The site on this tRNA dimethylallyltransferase from Chloroflexota mixes charged and greasy chemistry, with arginines crowded around tryptophans and other nonpolar side chains. A binder covering it displaces water from both, and must compensate for any charge it buries. All structures and binding effects here are computed predictions, untested at the bench.

Target: MIPLIAIVGPTAVGKTALSIRLAQQFNGEIVSVDSRQVYRGMDIGTAKPTPAERAAVPHHLIDIVDPDEAFSLAVYQDLATAAIADIAARGRLPFLVGGTGQYLAAVLQGWQLPRVAPRPDIRAALERQAAELGAAALYARLAEIDPAAAASIPPNNIRRIIRALEVYEATGKPISEQRSVQPPPYHTVTIWLTLPTPALYARIDARVEAMIAAGLLDEVHRLLERGYHWDLPSMSGLGYREFRPYFEGRITLDEAIARLKYDTHAFARRQPAWFRRLPNVLTLPADASDLQQQAATIVRQWIDA

Starting design, a 66-residue minibinder with three helices: MKIKIDSSDSSSSEELSDLLAMLLDFSDNGGSDDELEYFMEALAEIFGIAGKDAEEFRSAVDRLLR

In silico complex, binder last:
Amino acid sequence: MIPLIAIVGPTAVGKTALSIRLAQQFNGEIVSVDSRQVYRGMDIGTAKPTPAERAAVPHHLIDIVDPDEAFSLAVYQDLATAAIADIAARGRLPFLVGGTGQYLAAVLQGWQLPRVAPRPDIRAALERQAAELGAAALYARLAEIDPAAAASIPPNNIRRIIRALEVYEATGKPISEQRSVQPPPYHTVTIWLTLPTPALYARIDARVEAMIAAGLLDEVHRLLERGYHWDLPSMSGLGYREFRPYFEGRITLDEAIARLKYDTHAFARRQPAWFRRLPNVLTLPADASDLQQQAATIVRQWIDA
Amino acid sequence: MKIKIDSSDSSSSEELSDLLAMLLDFSDNGGSDDELEYFMEALAEIFGIAGKDAEEFRSAVDRLLR
Repeated sequence: MIPLIAIVGPTAVGKTALSIRLAQQFNGEIVSVDSRQVYRGMDIGTAKPTPAERAAVPHHLIDIVDPDEAFSLAVYQDLATAAIADIAARGRLPFLVGGTGQYLAAVLQGWQLPRVAPRPDIRAALERQAAELGAAALYARLAEIDPAAAASIPPNNIRRIIRALEVYEATGKPISEQRSVQPPPYHTVTIWLTLPTPALYARIDARVEAMIAAGLLDEVHRLLERGYHWDLPSMSGLGYREFRPYFEGRITLDEAIARLKYDTHAFARRQPAWFRRLPNVLTLPADASDLQQQAATIVRQWIDA
Repeated sequence: MKIKIDSSDSSSSEELSDLLAMLLDFSDNGGSDDELEYFMEALAEIFGIAGKDAEEFRSAVDRLLR
């Protein structure tokens, strides 16, 4: 079992600073868990660790793709799993640090995401067959090749029927033979940094103002100049999509800033659903005067256990 | 959304709220259609959703994400 320290929490709570201090103390390296920091050139709007912070300890999975490259939960899981194994194999302590709940869950709960790339050719053929023969015909075929999947899929749910048939045609194996979750090879403690909602929102709002002052609009402008259009998954993410109507002349800058604050609050409100289900969760107040000492005690006890 | 979750937890309304937040987060953060089925299967397994309840869960997800 690989010892693993997860540090999770909403933006502006101080995860980056704490994780760096702990990684320095415990000979660790940081694996970033942020679906937006993977993109090169999207620095201010994602609150990416600064060059000085990245120089302080090794950081993984930051700046690994361009904004127009495909990136998915399955790809993240493969890269993060490999990074954790590599850090551990070098005798260093892996730290998994971030706030992207579905990425955290997939890695720490051992989601068995499909390794089957989309096959648009197979899917298109199945969609044509569904249009020609009806859902019942495709369901009957599913019942022959994968009785367990057919038992759990409604006979009229064409989308699920087609996906199950696509997996079979692409791999030769029934989709029902894949487990959804398997225990990962980690001995994990999760440190969840918390603040009361009013204090958290105040920190978020101050972070948004600091992003504007640091040149977030110039960053967005440069991304657009390089040809990264608004419909890219990267550009339609939190921190960037809120500026589309501003750049298109439909709202004021103040309205875009207010929207970004609102959207960031909403994102922070959804994160606890993920975090409370992570392994061995311990909450720490982000404003504790002895936060680093408390976190270090947890890490010490965990690695000695 | 009307989903009953078979859990040892007595707080089924809190589990439903968590499930909705996770689904909205998946939708807002660019989860692919190809990953959606496995996402739903993983959530069903984690929340202990089985049988008829799993069918209702899937119908609710399909409505939410349309």

## Candidate 1: positions 18, 25 and 28

D18W, D25F and D28E together are predicted to impair binding severely. These first-helix aspartates form salt bridges, Asp18 with target Arg276 and Arg277, and Asp25 and Asp28 with target Arg270. The variant cannot be placed reliably. Swapping carboxylates for bulky rings is a plausible cause, but the replacements cannot be separated.

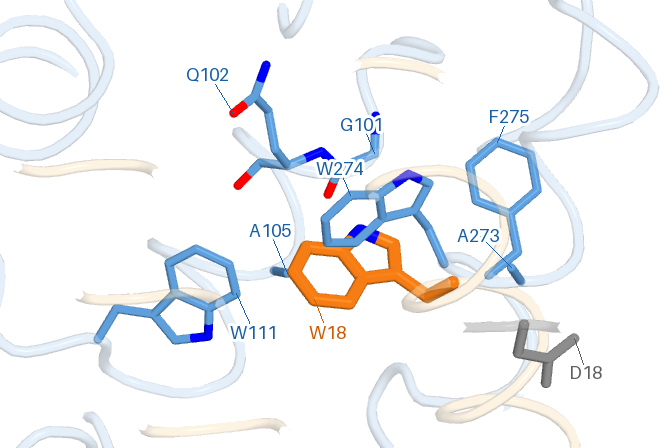
D18W, laid onto the earlier pose near target Trp111, Ala273 and Trp274, with the old side chain gray, the new one orange and target residues blue. These views use one predicted model apiece and draw its polar contacts as dashes; the text goes by what most predictions agree on, which may be fewer bonds.

## Candidate 2: positions 22 and 26

The variant with M22F and F26A is predicted to be strongly affinity-lowering. In the first helix, Met22 rests against target Ala273 and Trp274, while Phe26 only grazes target Gln102. No dependable complex emerges, perhaps because a rigid ring fits poorly where flexible methionine lies.

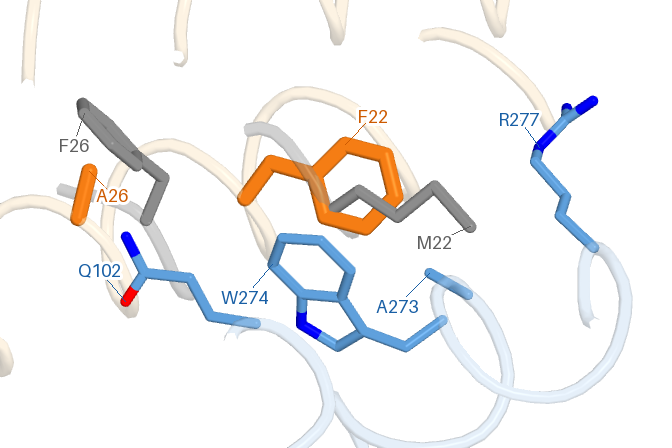
M22F and F26A with target Gln102, Ala273, Trp274 and Arg277.

## Candidate 3: positions 28, 35 and 58

D28A, E35Q and R58K give roughly unchanged predicted affinity. Ala28 gives up the salt bridge to target Arg270, and second-helix Gln35 loses glutamate's hydrogen bonds to the backbone of target Leu73 and Ala74. Third-helix Lys58 stays positive beside target Arg160 but adds a backbone hydrogen bond. Gains and losses may cancel, and the starting design stays.

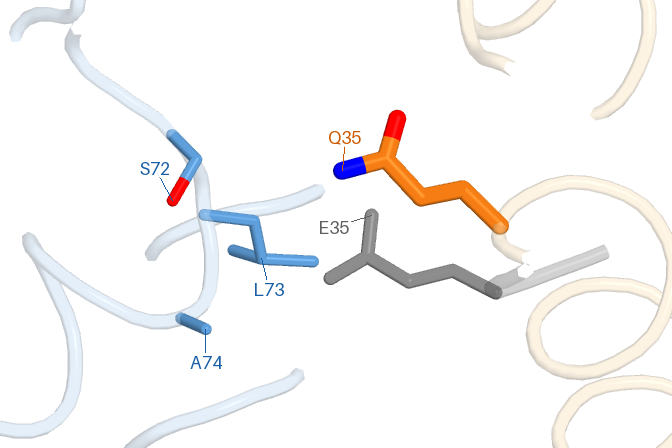
E35Q with target Ser72, Leu73 and Ala74.

## Candidate 4: positions 37, 38 and 58

E37N, Y38E and R58L are expected to weaken binding. On the second helix, Asn37 loses the salt bridge to target Arg160. Glu38 pairs with target Arg163 but drops tyrosine's contact with target Ile175. Leu58 removes a repulsion from Arg160, apparently without offsetting the losses.

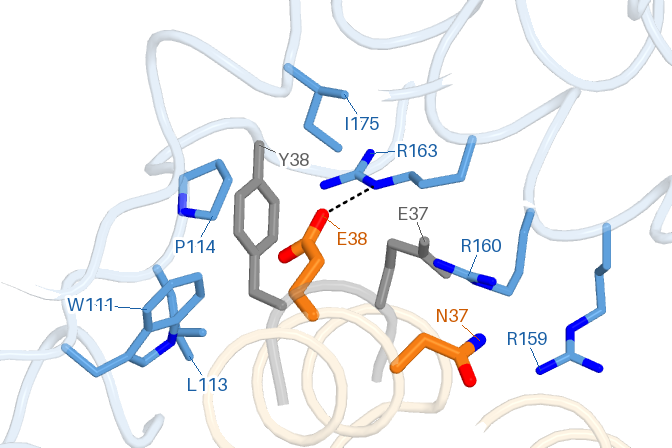
Y38E and E37N with target Pro114, Arg160, Arg163 and Ile175.

## Candidate 5: positions 29, 32 and 58

The combination of N29Q, S32T and R58E is predicted to be affinity-enhancing. Gln29, longer than asparagine, reaches a hydrogen bond with target Gln102. Glu58 turns repulsion from target Arg160 into a salt bridge, while loop residue 32 has no lasting contact in either form. The new polar pairings are likely contributors, though neither is isolated. All three replacements enter the best design so far.

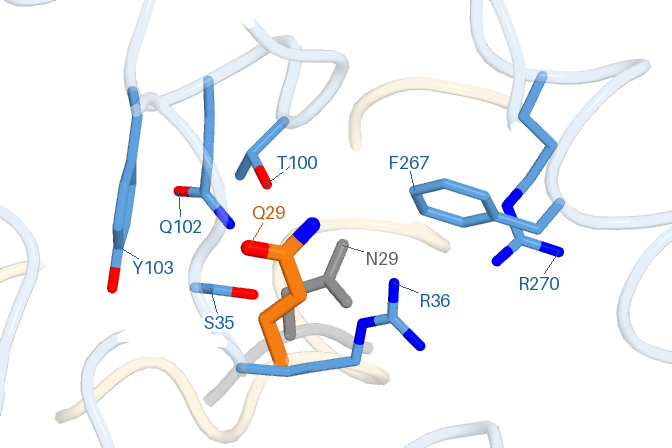
N29Q with target Thr100, Gln102 and Phe267.

## Candidate 6: position 18

D18L brings a large predicted loss of affinity. Leucine resembles aspartate in shape but cannot form its salt bridges with target Arg276 and Arg277, and the binder no longer docks convincingly. This suggests that the charge matters.

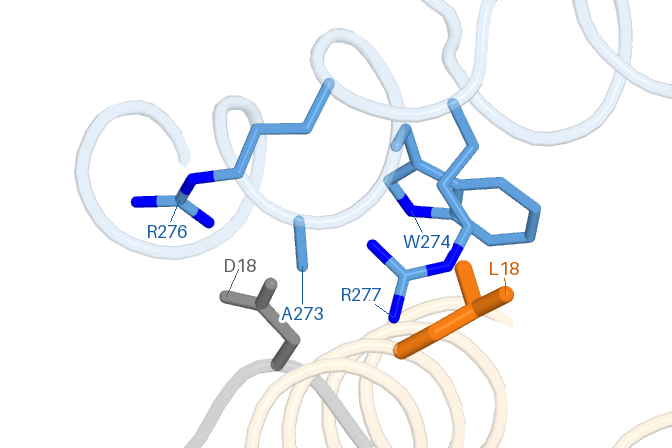
D18L with target Ala273, Arg276 and Arg277.

## Candidate 7: positions 18, 25 and 55

D18V, D25F and E55T are predicted to damage binding badly. They remove the carboxylate beside target Arg276 and Arg277, the one serving target Arg270 and Trp274, and a peripheral one near target Pro154. Placement becomes unreliable. Losing Asp18 could explain this alone, leaving the other replacements unjudged.

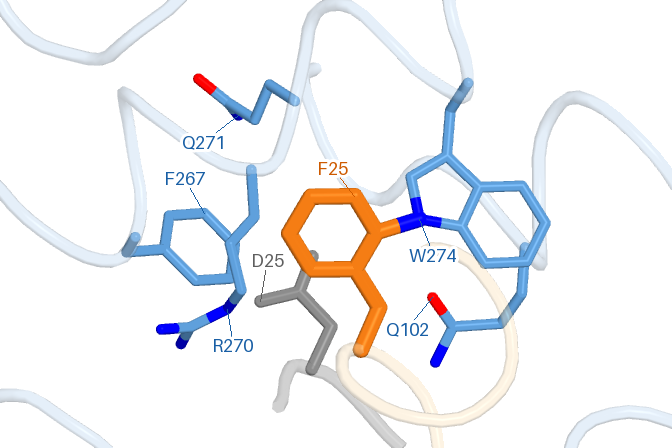
D25F with target Phe267, Arg270 and Trp274.

## Candidate 8: positions 22, 24 and 58

The variant carrying M22V, L24K and E58D is modelled as sharply affinity-lowering. Val22 still meets target Ala273 and Trp274, Asp58 keeps the salt bridge to target Arg160, and Lys24 lies against the like-charged target Arg270. The binder shifts, and its Asp28 loses a salt bridge to target Arg241. The retained contacts do little to explain so large a drop.

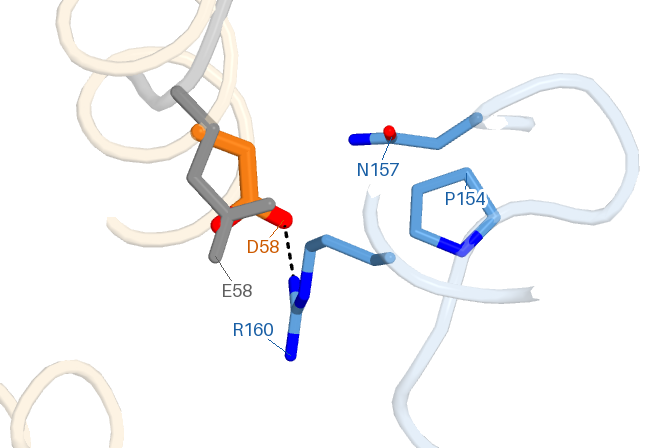
E58D with target Pro154, Asn157 and Arg160.

## Candidate 9: position 39

F39N lowers predicted affinity. Phe39, on the second helix, nestles against target Trp111 and Trp274. The small, polar asparagine only brushes target Leu73 and Gln102, and the binder moves. The tryptophans seem to need a broad nonpolar partner.

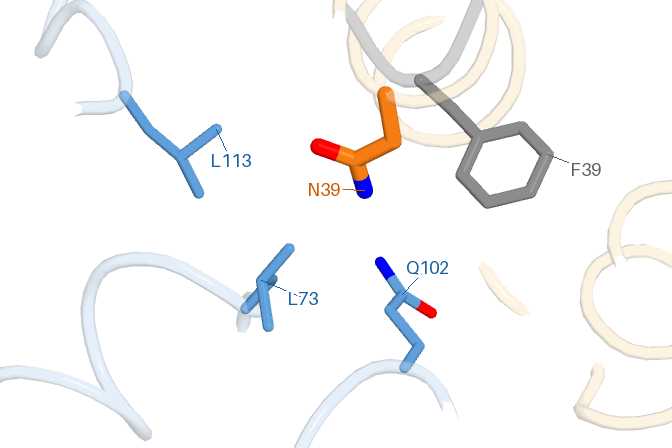
F39N with target Leu73, Gln102 and Leu113, the old binder laid onto the new pose.

## Candidate 10: positions 25 and 41

D25S with E41Q is expected to impair binding. Ser25 keeps the hydrogen bond to target Trp274 but loses the salt bridge to target Arg270. Second-helix Gln41 trades salt bridges with target Arg160 and Arg179 for a hydrogen bond to Arg179. Either lost charge could be responsible.

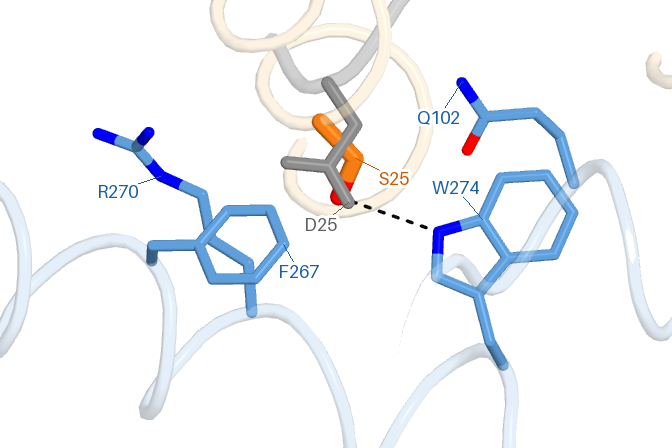
D25S with target Phe267, Arg270 and Trp274.

## Candidate 11: position 18

D18G is predicted to be heavily affinity-lowering. Glycine offers nothing to target Arg276 and Arg277, may loosen the helix, and yields no trustworthy complex. Since small and large neutral residues fare alike here, the missing carboxylate is the simplest explanation.

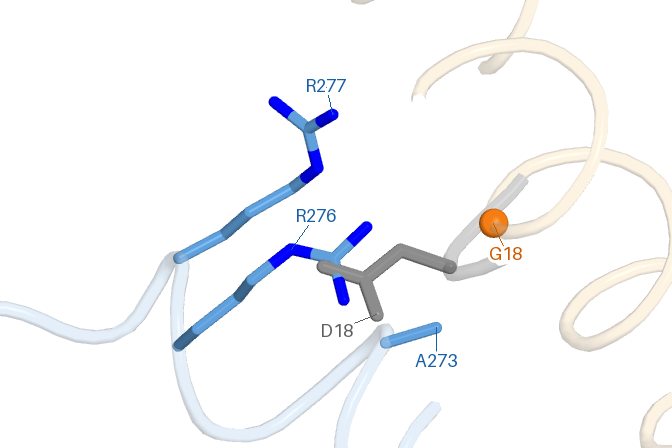
D18G with target Ala273, Arg276 and Arg277.

## Candidate 12: position 38

Y38E alone gives a predicted loss of affinity. Tyr38 lies along target Gln112, Leu113 and Pro114 and hydrogen-bonds to target Arg179. Glutamate makes a salt bridge with that arginine but abandons the loop, so the charge pair appears to be worth less than the ring's coverage.

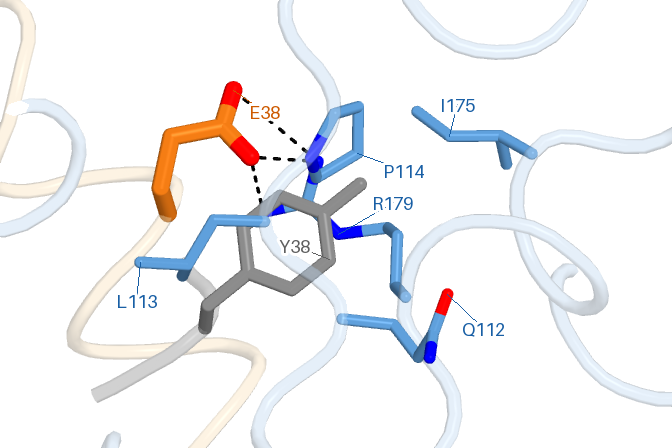
Y38E with target Gln112, Leu113, Pro114 and Arg179.

## Candidate 13: position 38

Y38N is predicted to reduce binding. Asparagine scarcely reaches target Pro114 and Arg163, and tyrosine's loop contacts disappear. A neutral and a charged substitute both fall short, which points to the loss of the ring.

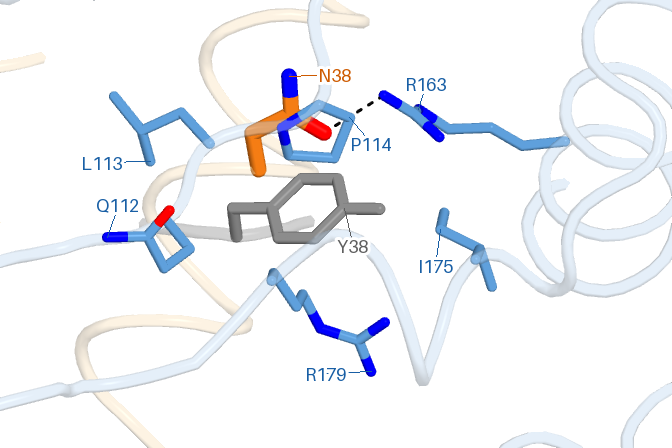
Y38N with target Leu113, Pro114, Arg163 and Arg179.

## Candidate 14: positions 26 and 46

The F26A and I46R variant is predicted to be affinity-enhancing. Ala26, like phenylalanine, makes only glancing contact. On the second helix, Arg46 lies against target Trp111 and Val181, where isoleucine had only marginal contact, so its long side chain may supply useful reach. Elsewhere, binder Asp25 loses its salt bridge to target Arg270.

Both replacements are kept, and credit cannot be divided. That Ala26 is tolerated here casts suspicion on M22F in candidate 2.

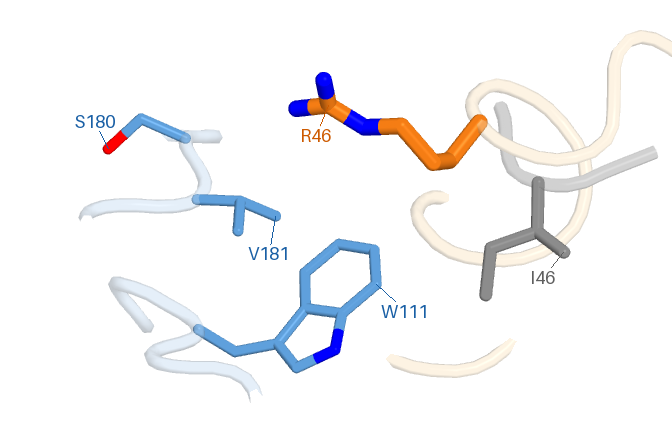
I46R with target Trp111, Ser180 and Val181, the old binder laid onto the new pose.

## Candidate 15: position 31

G31Q yields a predicted affinity gain. This loop glycine hardly meets target Phe71 and Pro233, whereas glutamine hydrogen-bonds to target Tyr39, Tyr103 and the backbone of target Ser35. Reaching these polar groups plausibly outweighs the contacts that binder Glu35 loses with target Ser72 and Leu73. Gln31 is carried forward.

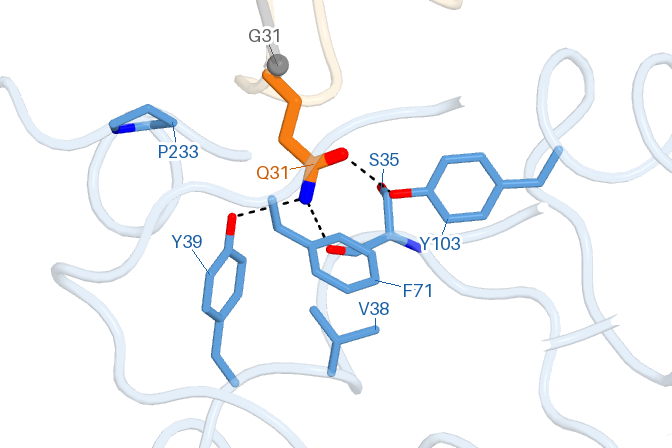
G31Q with target Ser35, Tyr39 and Tyr103.

## Candidate 16: position 25

D25T is predicted to improve binding. Threonine keeps the hydrogen bond to target Trp274 and the contacts with target Phe267 and Arg270, and also meets target Gln271. Asp25 has already lost its salt bridge, so a neutral hydroxyl and a methyl group may suit this spot better. Serine in candidate 10 removed an intact bridge and came with E41Q, so the results need not conflict. Thr25 is kept, although binder Gln31 loses its bond to target Ser35.

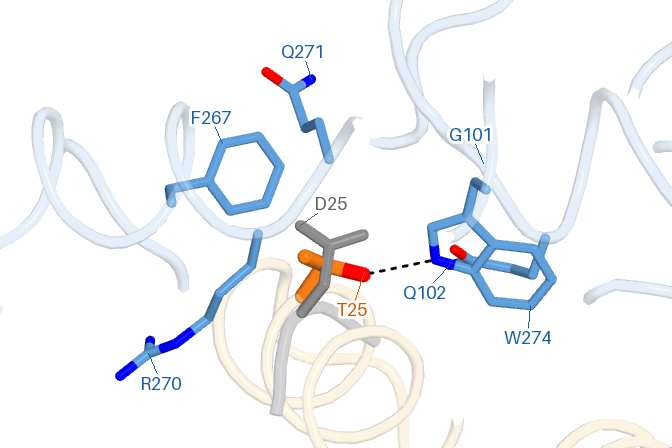
D25T with target Phe267, Arg270, Gln271 and Trp274.

## The overall best design

Candidate 16 is the best overall, carrying D25T, F26A, N29Q, G31Q, S32T, I46R and R58E. It is predicted to bind far better than the start, with a confidently modelled interface.

Final design: MKIKIDSSDSSSSEELSDLLAMLLTASDQGQTDDELEYFMEALAERFGIAGKDAEEFESAVDRLLR

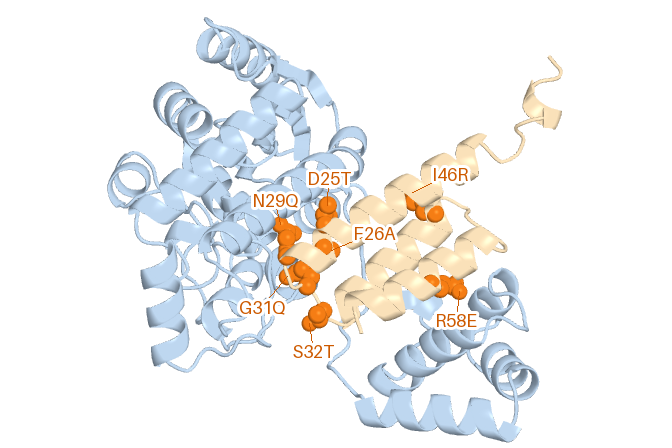
The final complex, target pale blue and binder pale orange, with side chains that differ from the start as orange spheres.

## What this target wants

The predictions favor a carboxylate at binder position 18, facing target Arg276 and Arg277. They also favor aromatic rings on the second helix: Phe39 against target Trp111 and Trp274, and Tyr38 against the loop around target Pro114. Binder Met22 and Leu43 add nonpolar cover on Trp274, and Arg46 lies on Trp111, though their individual worth is unresolved.

Neutral polar side chains suit the end of the first helix and the following loop. Binder Thr25 hydrogen-bonds to target Trp274, Gln29 does so to target Thr100 and Gln102, and Gln31 ends up resting on target Tyr103. Binder Asp28, Glu37, Glu41, Glu45 and Asp62 pair with surrounding target arginines, and Glu58 sits against target Arg159, but none is tested alone.

The predictions argue against neutralizing binder position 18, replacing the rings at 38 or 39 with small polar or acidic residues, and assuming that a new salt bridge will repay lost packing.